The target is a DUF7673 domain-containing protein from Gammaproteobacteria, possibly just one domain of it. Its binding site is mostly helical, and a 66-residue minibinder faces it with helices 1 and 3.

Target sequence: METEISTAIRGQISEAEVICSELSVTVGEYHQAIEALWTHAMAETGERRPASLVLLGAYDPPNWAITFSDLASLDYKLLKAALVVLRGRLVLGIEPHTMMRNGSNRLRQLMEEVFSCYTQATQ

Starting binder: NPSEELEKMIELAQPFIKLAEKSLEKNPGDVELKKALAALKKAVEAGDEDAIMKGMIKVFNILKRQ

Structure prediction before any mutation:
Amino acid sequence: METEISTAIRGQISEAEVICSELSVTVGEYHQAIEALWTHAMAETGERRPASLVLLGAYDPPNWAITFSDLASLDYKLLKAALVVLRGRLVLGIEPHTMMRNGSNRLRQLMEEVFSCYTQATQ
Amino acid sequence: NPSEELEKMIELAQPFIKLAEKSLEKNPGDVELKKALAALKKAVEAGDEDAIMKGMIKVFNILKRQ
Repeated sequence: METEISTAIRGQISEAEVICSELSVTVGEYHQAIEALWTHAMAETGERRPASLVLLGAYDPPNWAITFSDLASLDYKLLKAALVVLRGRLVLGIEPHTMMRNGSNRLRQLMEEVFSCYTQATQ
Repeated sequence: NPSEELEKMIELAQPFIKLAEKSLEKNPGDVELKKALAALKKAVEAGDEDAIMKGMIKVFNILKRQ
């Protein structure tokens, strides 16, 4: 619990410093969240692929918009991972596939699943 | 194996190239698609996996909207 004396001694903590702390993410946290979200994304079937679409949006934000529906479709554990991925992408500026072993190949496989109707390959 | 991975990426790009070419036959004035297709083909010729993947996403979104 912060007291009036503690606040006076330390001076005024800037709002920007508090906000930056809440947005912070380590490379290790980002990596772990990507792997967790990726594992679920590769298990997605059918039309509903929210984890896959979040990863695509983190990969190429100018050309793929993540929707609120995608995020809202994730269970709590996966939503936490997705939010870490969003922070990592936005704050660290690191593309998610570079955080994974064989990331380009894994991303290609994800794209095959998401875009199956356009590849005219199996789904 | 990096060369096998690149070959698979190039194979994945082919349906997008063909669909974009068919769309341009019907709509030759679609400058946005023409530019996106050219960029994708250039990425394929260069063997640039990242550019190929981003090019495919761009072509896909243009085709989906139209």

The site includes target Tyr59, Asn63 and Trp64, along with a helical stretch from Ser104 to Thr122. Every structure here is computed, and every statement about binding is inferred from those models, with nothing measured. Each variant changes the working design, the best binder so far, beginning with the starting sequence.

What does Asn61Asp/Lys64Val do? On binder helix 3, Asn61 hydrogen-bonds to the backbone of target Asn63, and Lys64 grazes target Tyr118.

Result: Predicted affinity decreases sharply. Both new residues touch target Trp64, and Val64 also meets Tyr118, but the hydrogen bond disappears, as does binder Ile57's contact with target Phe115. Aspartate lacks asparagine's hydrogen-bond donor, which may contribute.

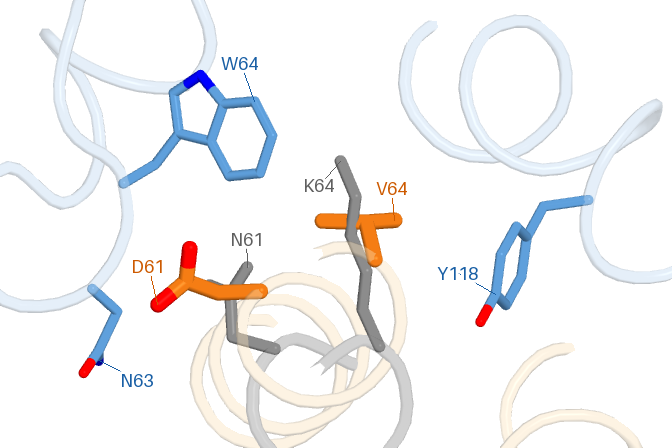
Asn61Asp/Lys64Val near target Asn63, Trp64 and Tyr118, with old side chains gray, new ones orange and target residues blue. In every panel, a dashed line is a polar contact in that particular model; the description keeps to bonds found in a majority of the models.

How about Glu5Arg/Phe60Asn? Glu5, on binder helix 1, rests against target Asn105, while Phe60, on helix 3, sits among target Trp64, Phe115 and Tyr118.

Result: The pair is predicted to be severely damaging, and no reliable bound arrangement emerges. Removing a ring from an aromatic cluster is a plausible cause, though Arg5 may share the blame.

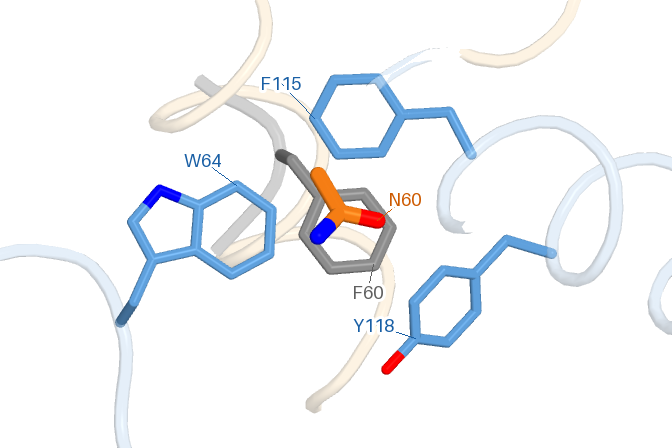
Phe60Asn beside target Trp64, Phe115 and Tyr118.

What follows from Lys54Asp/Met56Ser, both on helix 3? Lys54 lies against target Tyr59 and Asp60 and forms a salt bridge with Glu95; binder Met56 touches target Met111.

Result: The variant is predicted to bind far more weakly, and its placement is uncertain. Aspartate may repel the target's nearby acids, while serine offers little to pack against methionine.

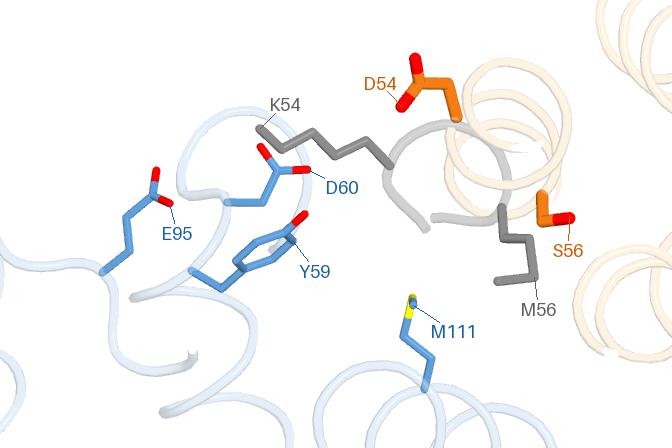
Lys54Asp/Met56Ser with target Tyr59, Asp60, Glu95 and Met111.

Where does Met53Asn/Lys64Glu lead? Met53, on helix 3, nestles against target Tyr59, Leu107 and Met111, whereas binder Lys64 only brushes target Tyr118.

Result: Predicted affinity decreases greatly, with no dependable model of the complex. A polar amide probably suits that hydrophobic patch poorly, although the two changes are not separated.

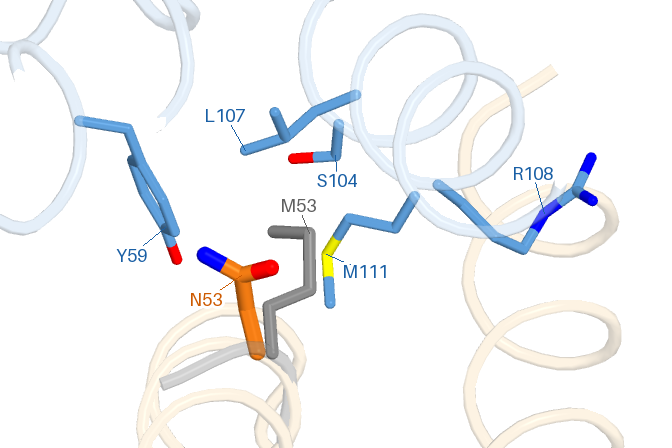
Met53Asn, overlaid on the working design's pose, near target Tyr59, Leu107 and Met111.

What would you expect of Leu19Asn/Ile57Lys? Leu19, on helix 1, contacts target Tyr118. Ile57, on helix 3, is surrounded by target Tyr59, Asn63, Trp64, Met111 and Phe115.

Result: This is predicted to be highly damaging, and the binder cannot be placed with confidence. Burying a charge at 57 and giving up hydrophobic packing at 19 could both be costly.

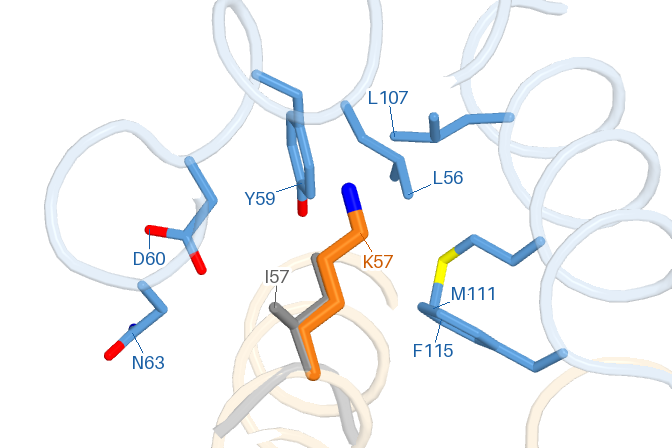
Ile57Lys, overlaid on the working design's pose, among target Tyr59, Asn63, Met111 and Phe115.

And Leu19Phe/Ile57Ser, which replaces the same leucine beside target Tyr118 and the same enclosed isoleucine?

Result: Predicted affinity increases, and this becomes the working design. Phe19 reaches target Phe115, Tyr118 and Thr119, while Ser57 touches and hydrogen-bonds to target Trp64. Nearby contacts shift: binder Pro15 moves from target Thr119 to Phe115, and binder Met56 leaves target Met111. The broader ring and the small, neutral hydrogen-bonding group may each help.

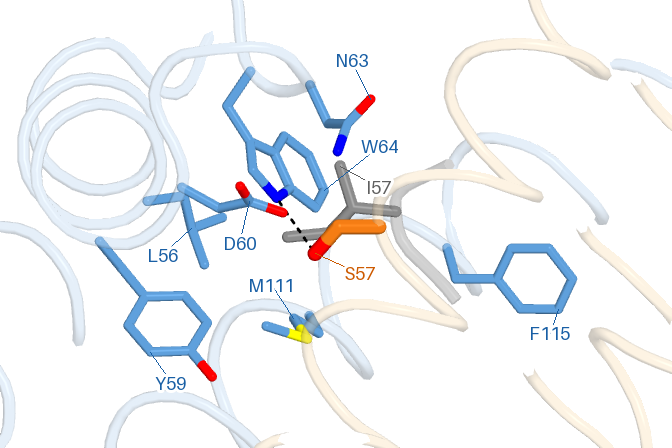
Ile57Ser among target Tyr59, Asn63, Trp64, Met111 and Phe115.

How does Leu12Tyr/Asn61His compare? Leu12, on helix 1, now lies along target Arg108 and Glu112, and binder Asn61 touches target Asn63.

Result: It is predicted to bind more weakly. Both positions keep their neighbors, and Tyr12 adds hydrogen bonds to the backbone of target Met111 and Glu112, while binder Pro15 loses target Phe115. These contacts do not clearly explain the decline.

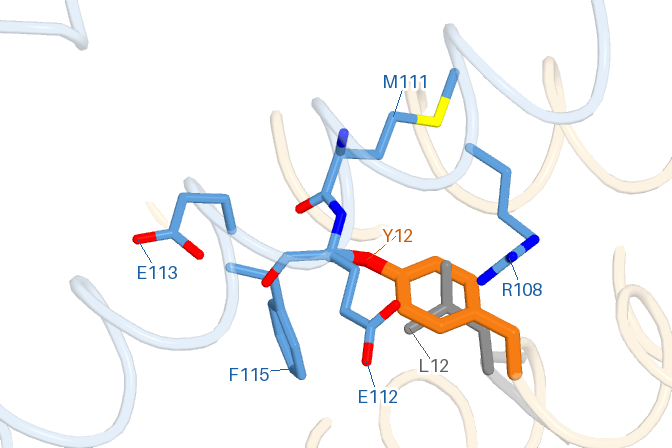
Leu12Tyr beside target Arg108, Met111 and Glu112.

What happens with Glu5Arg/Ser57Glu, given that Glu5 touches target Asn105 and binder Ser57 hydrogen-bonds to target Trp64?

Result: Predicted affinity decreases steeply, leaving no trustworthy pose. Glutamate would put a partly buried negative charge near target Asp60, a likely penalty, but Arg5's contribution is unknown.

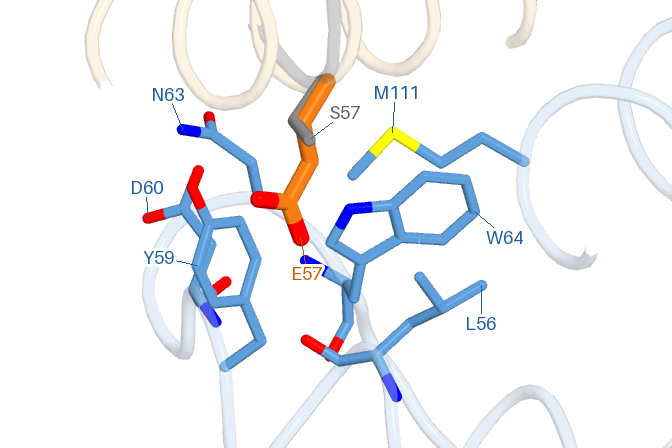
Ser57Glu, overlaid on the working design's pose, near target Tyr59, Asp60 and Trp64.

What of Phe16Glu/Asn61Glu? Phe16, on helix 1, leans on target Phe115, and binder Asn61 on target Asn63.

Result: The changes are predicted to be strongly damaging. Each glutamate keeps the old partner; binder Pro15 loses target Phe115, and binder Met56 regains target Met111. Proximity need not be favorable, and a carboxylate is probably a poor substitute for a ring against phenylalanine.

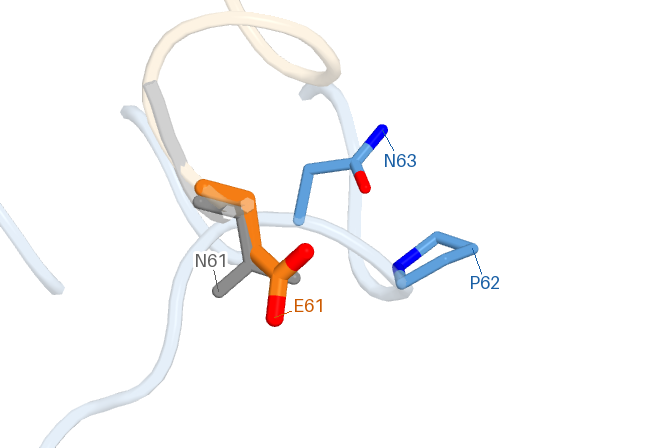
Asn61Glu next to target Pro62 and Asn63.

How might Phe16Met/Ser57Asp fare, replacing the ring against target Phe115 and the hydroxyl bonded to target Trp64?

Result: It is predicted to bind much more weakly, without a convincing bound structure. Aspartate is shorter than glutamate, so charge at 57 may matter apart from length, though losing the ring could also hurt.

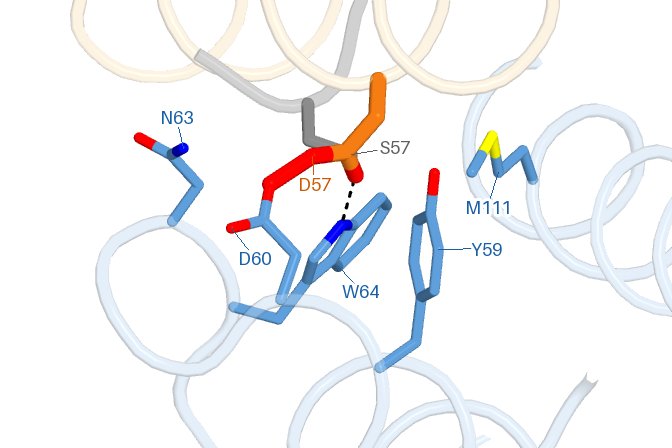
Ser57Asp with target Tyr59, Asp60, Asn63 and Trp64.

What does Asp50Glu/Met53Leu bring? Asp50, on helix 3, hydrogen-bonds to target Tyr59 through backbone and side chain, and sits near the like-charged target Glu95. Binder Met53 contacts target Tyr59, Ser104, Leu107 and Met111.

Result: The pair is predicted to be advantageous and joins the working design. Leu53 keeps methionine's partners, while Glu50 only skims target Tyr59. Binder Met56 regains target Met111 and binder Ser57 gains target Asn63, though some contacts go, including Lys54's salt bridge to target Glu95. Leucine may fill the patch with less flexibility to lose, and charge repulsion may ease.

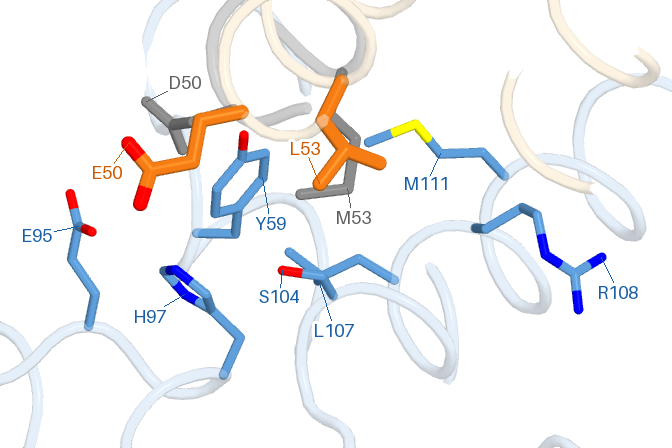
Asp50Glu/Met53Leu near target Tyr59, Glu95, Leu107 and Met111.

What about Leu53Glu/Ser57Glu? Leu53 occupies the patch around target Leu107 and Met111, and binder Ser57 meets target Asn63 and Trp64.

Result: Predicted affinity decreases drastically, and the binder's position is unresolved. Both carboxylates would probably have to shed water with little compensation.

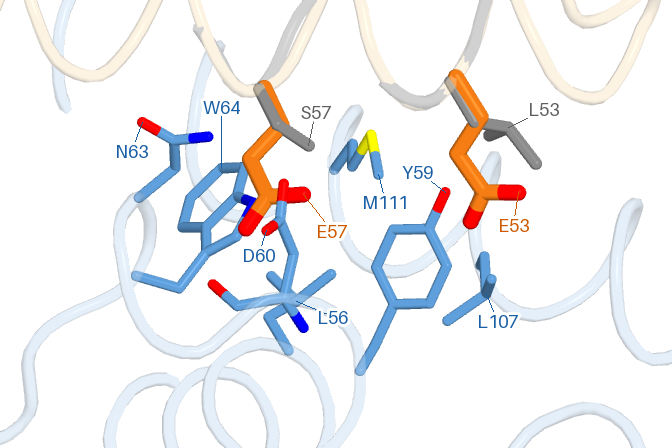
Leu53Glu/Ser57Glu, overlaid on the working design's pose, with target Tyr59, Trp64, Leu107 and Met111.

How does Met9Ala/Ser57Glu turn out? Met9, on helix 1, lies against target Ser104 and Arg108, while binder Ser57 bonds to target Trp64.

Result: It is predicted to be very damaging, with no reliable complex to inspect. Alanine may sacrifice packing, but Glu57 recurs in losses with different companions, making it the stronger suspect.

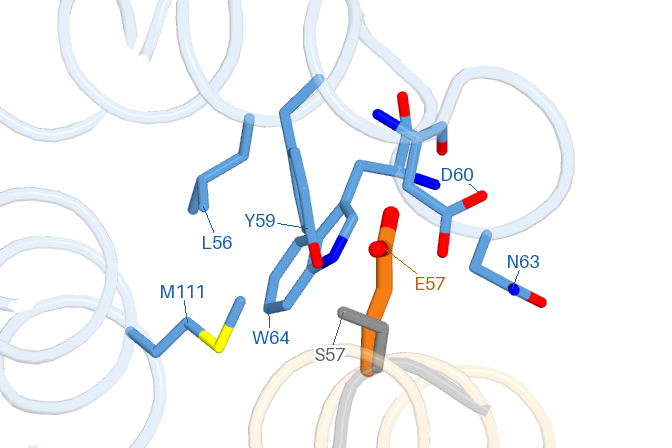
Ser57Glu, overlaid on the working design's pose, beside target Asp60, Asn63 and Trp64.

What is your guess for Leu12Ala/Leu63Phe? Leu12 touches target Arg108 and Glu112, and the backbone of binder Leu63, on helix 3, hydrogen-bonds to target Tyr118.

Result: The pair is predicted to be tolerated, with about the same affinity, so the working design stays. Both positions keep those contacts, and Phe63 adds packing against target Phe115 and Tyr118. Either both changes matter little or their effects cancel.

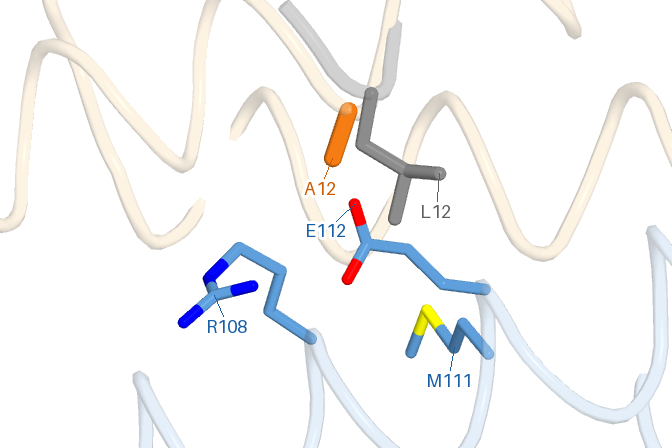
Leu12Ala near target Arg108, Met111 and Glu112.

What comes of Ser57Arg/Asn61Ile? At this stage the serine hydrogen-bonds to target Trp64 and the asparagine to target Asn63.

Result: The variant is predicted to bind far more weakly and finds no credible docking position. Arginine may be too large and charged for the space, and isoleucine's side chain cannot hydrogen-bond.

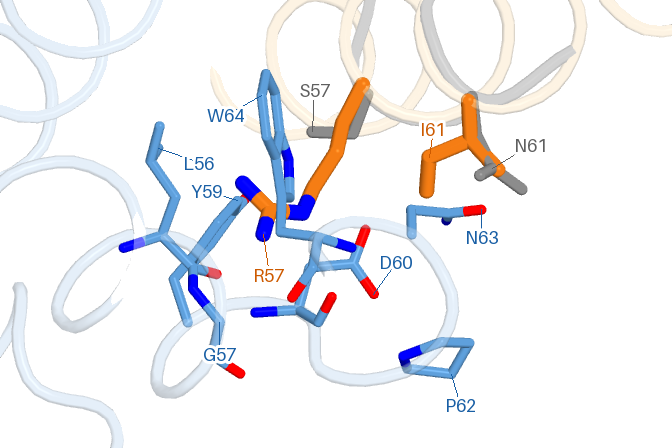
Ser57Arg/Asn61Ile, overlaid on the working design's pose, near target Tyr59, Asn63 and Trp64.

What if we exchange residues with Leu53Met/Met56Leu? Leu53 contacts target Tyr59, Ser104, Leu107 and Met111, the last shared with binder Met56.

Result: Predicted affinity decreases markedly. Met53 keeps the same neighbors, but Leu56 meets target Phe115 instead of Met111, and binder Pro15 and Phe19 lose their hold on that ring. Since methionine at 53 serves in earlier working designs, branched Leu56 may be disturbing the packing, though it is never tested alone.

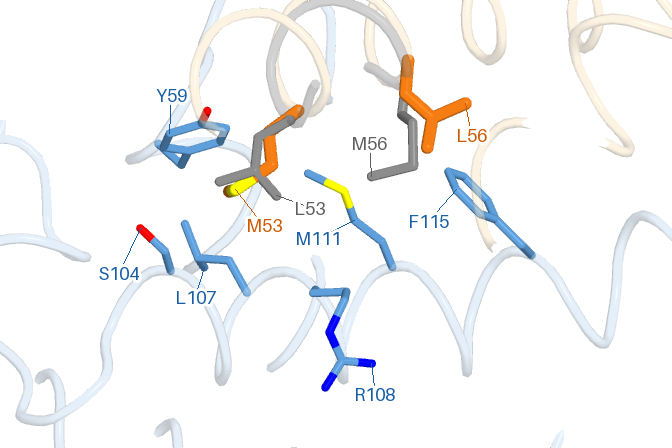
Leu53Met/Met56Leu with target Tyr59, Leu107, Met111 and Phe115.

Where does Pro15Arg/Phe60Trp take us? Pro15, on helix 1, touches target Phe115, and binder Phe60 sits among target Trp64, Val114, Phe115 and Tyr118.

Result: The variant is predicted to bind more tightly and becomes the working design. Arg15 forms a salt bridge with target Glu112 and a hydrogen bond with Ser116. Binder Trp60 keeps phenylalanine's partners, and Leu12 gains target Met111. The polar contacts, a helix relieved of proline and a larger ring could all contribute.

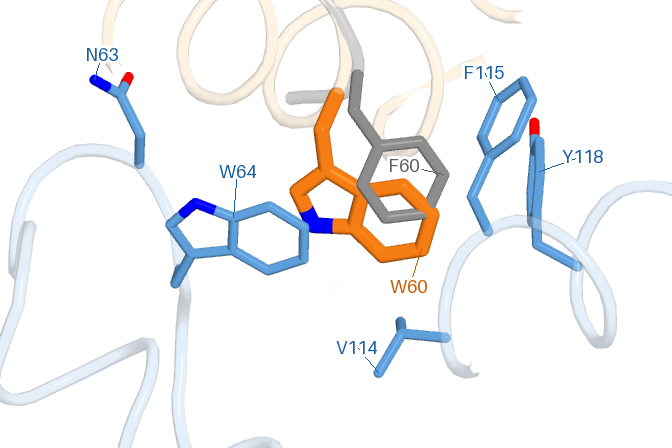
Phe60Trp among target Trp64, Val114, Phe115 and Tyr118.

What does Arg15Lys/Glu50Asp do? Arg15 engages target Glu112 and Ser116, while binder Glu50 scarcely reaches target Tyr59.

Result: Predicted affinity is essentially unchanged, and the working design stays. Lys15 keeps the salt bridge without the bond to Ser116, and Asp50 remains peripheral. This suggests that positive charge suffices at 15, and that the earlier Asp50Glu/Met53Leu gain owes more to leucine.

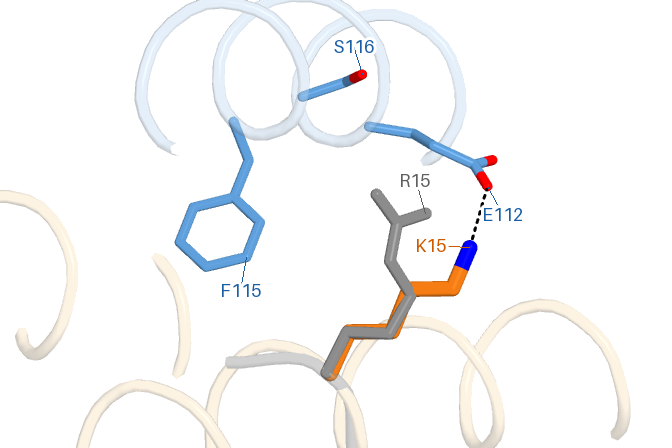
Arg15Lys beside target Glu112, Phe115 and Ser116.

The best design overall carries Pro15Arg/Leu19Phe/Asp50Glu/Met53Leu/Ile57Ser/Phe60Trp and is predicted to bind far more tightly than the start, with a confidently modelled interface.

Final binder: NPSEELEKMIELAQRFIKFAEKSLEKNPGDVELKKALAALKKAVEAGDEEAILKGMSKVWNILKRQ

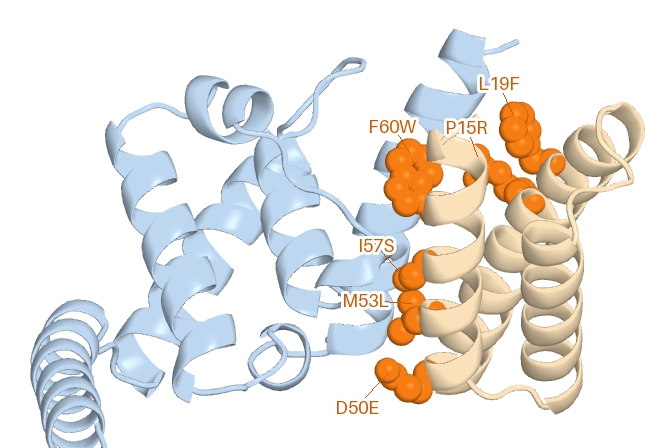
The final complex, with the target pale blue, the binder pale orange and side chains that differ from the start as orange spheres.

What, then, does this target want? Because the changes come in pairs, preferences at single positions remain inferences. The predictions favor aromatic side chains at binder positions 16, 19 and 60, covering the target surface formed by Trp64, Phe115 and Tyr118. They favor hydrophobic residues around target Leu107 and Met111, with binder Leu53 and Met56 much preferred to the reverse arrangement.

Around that core, they favor a small, neutral serine at binder position 57 for target Trp64, asparagine at 61 for target Asn63, and arginine or lysine at 15 for target Glu112. Binder position 50 appears to accept either acid, and alanine at 12 is tolerated together with phenylalanine at 63.

The predictions argue most consistently against charge of either sign at binder position 57. They also disfavor variants that put polar or acidic side chains at 16, 19, 53, 56 or 60, place an acid at 54, or replace Asn61.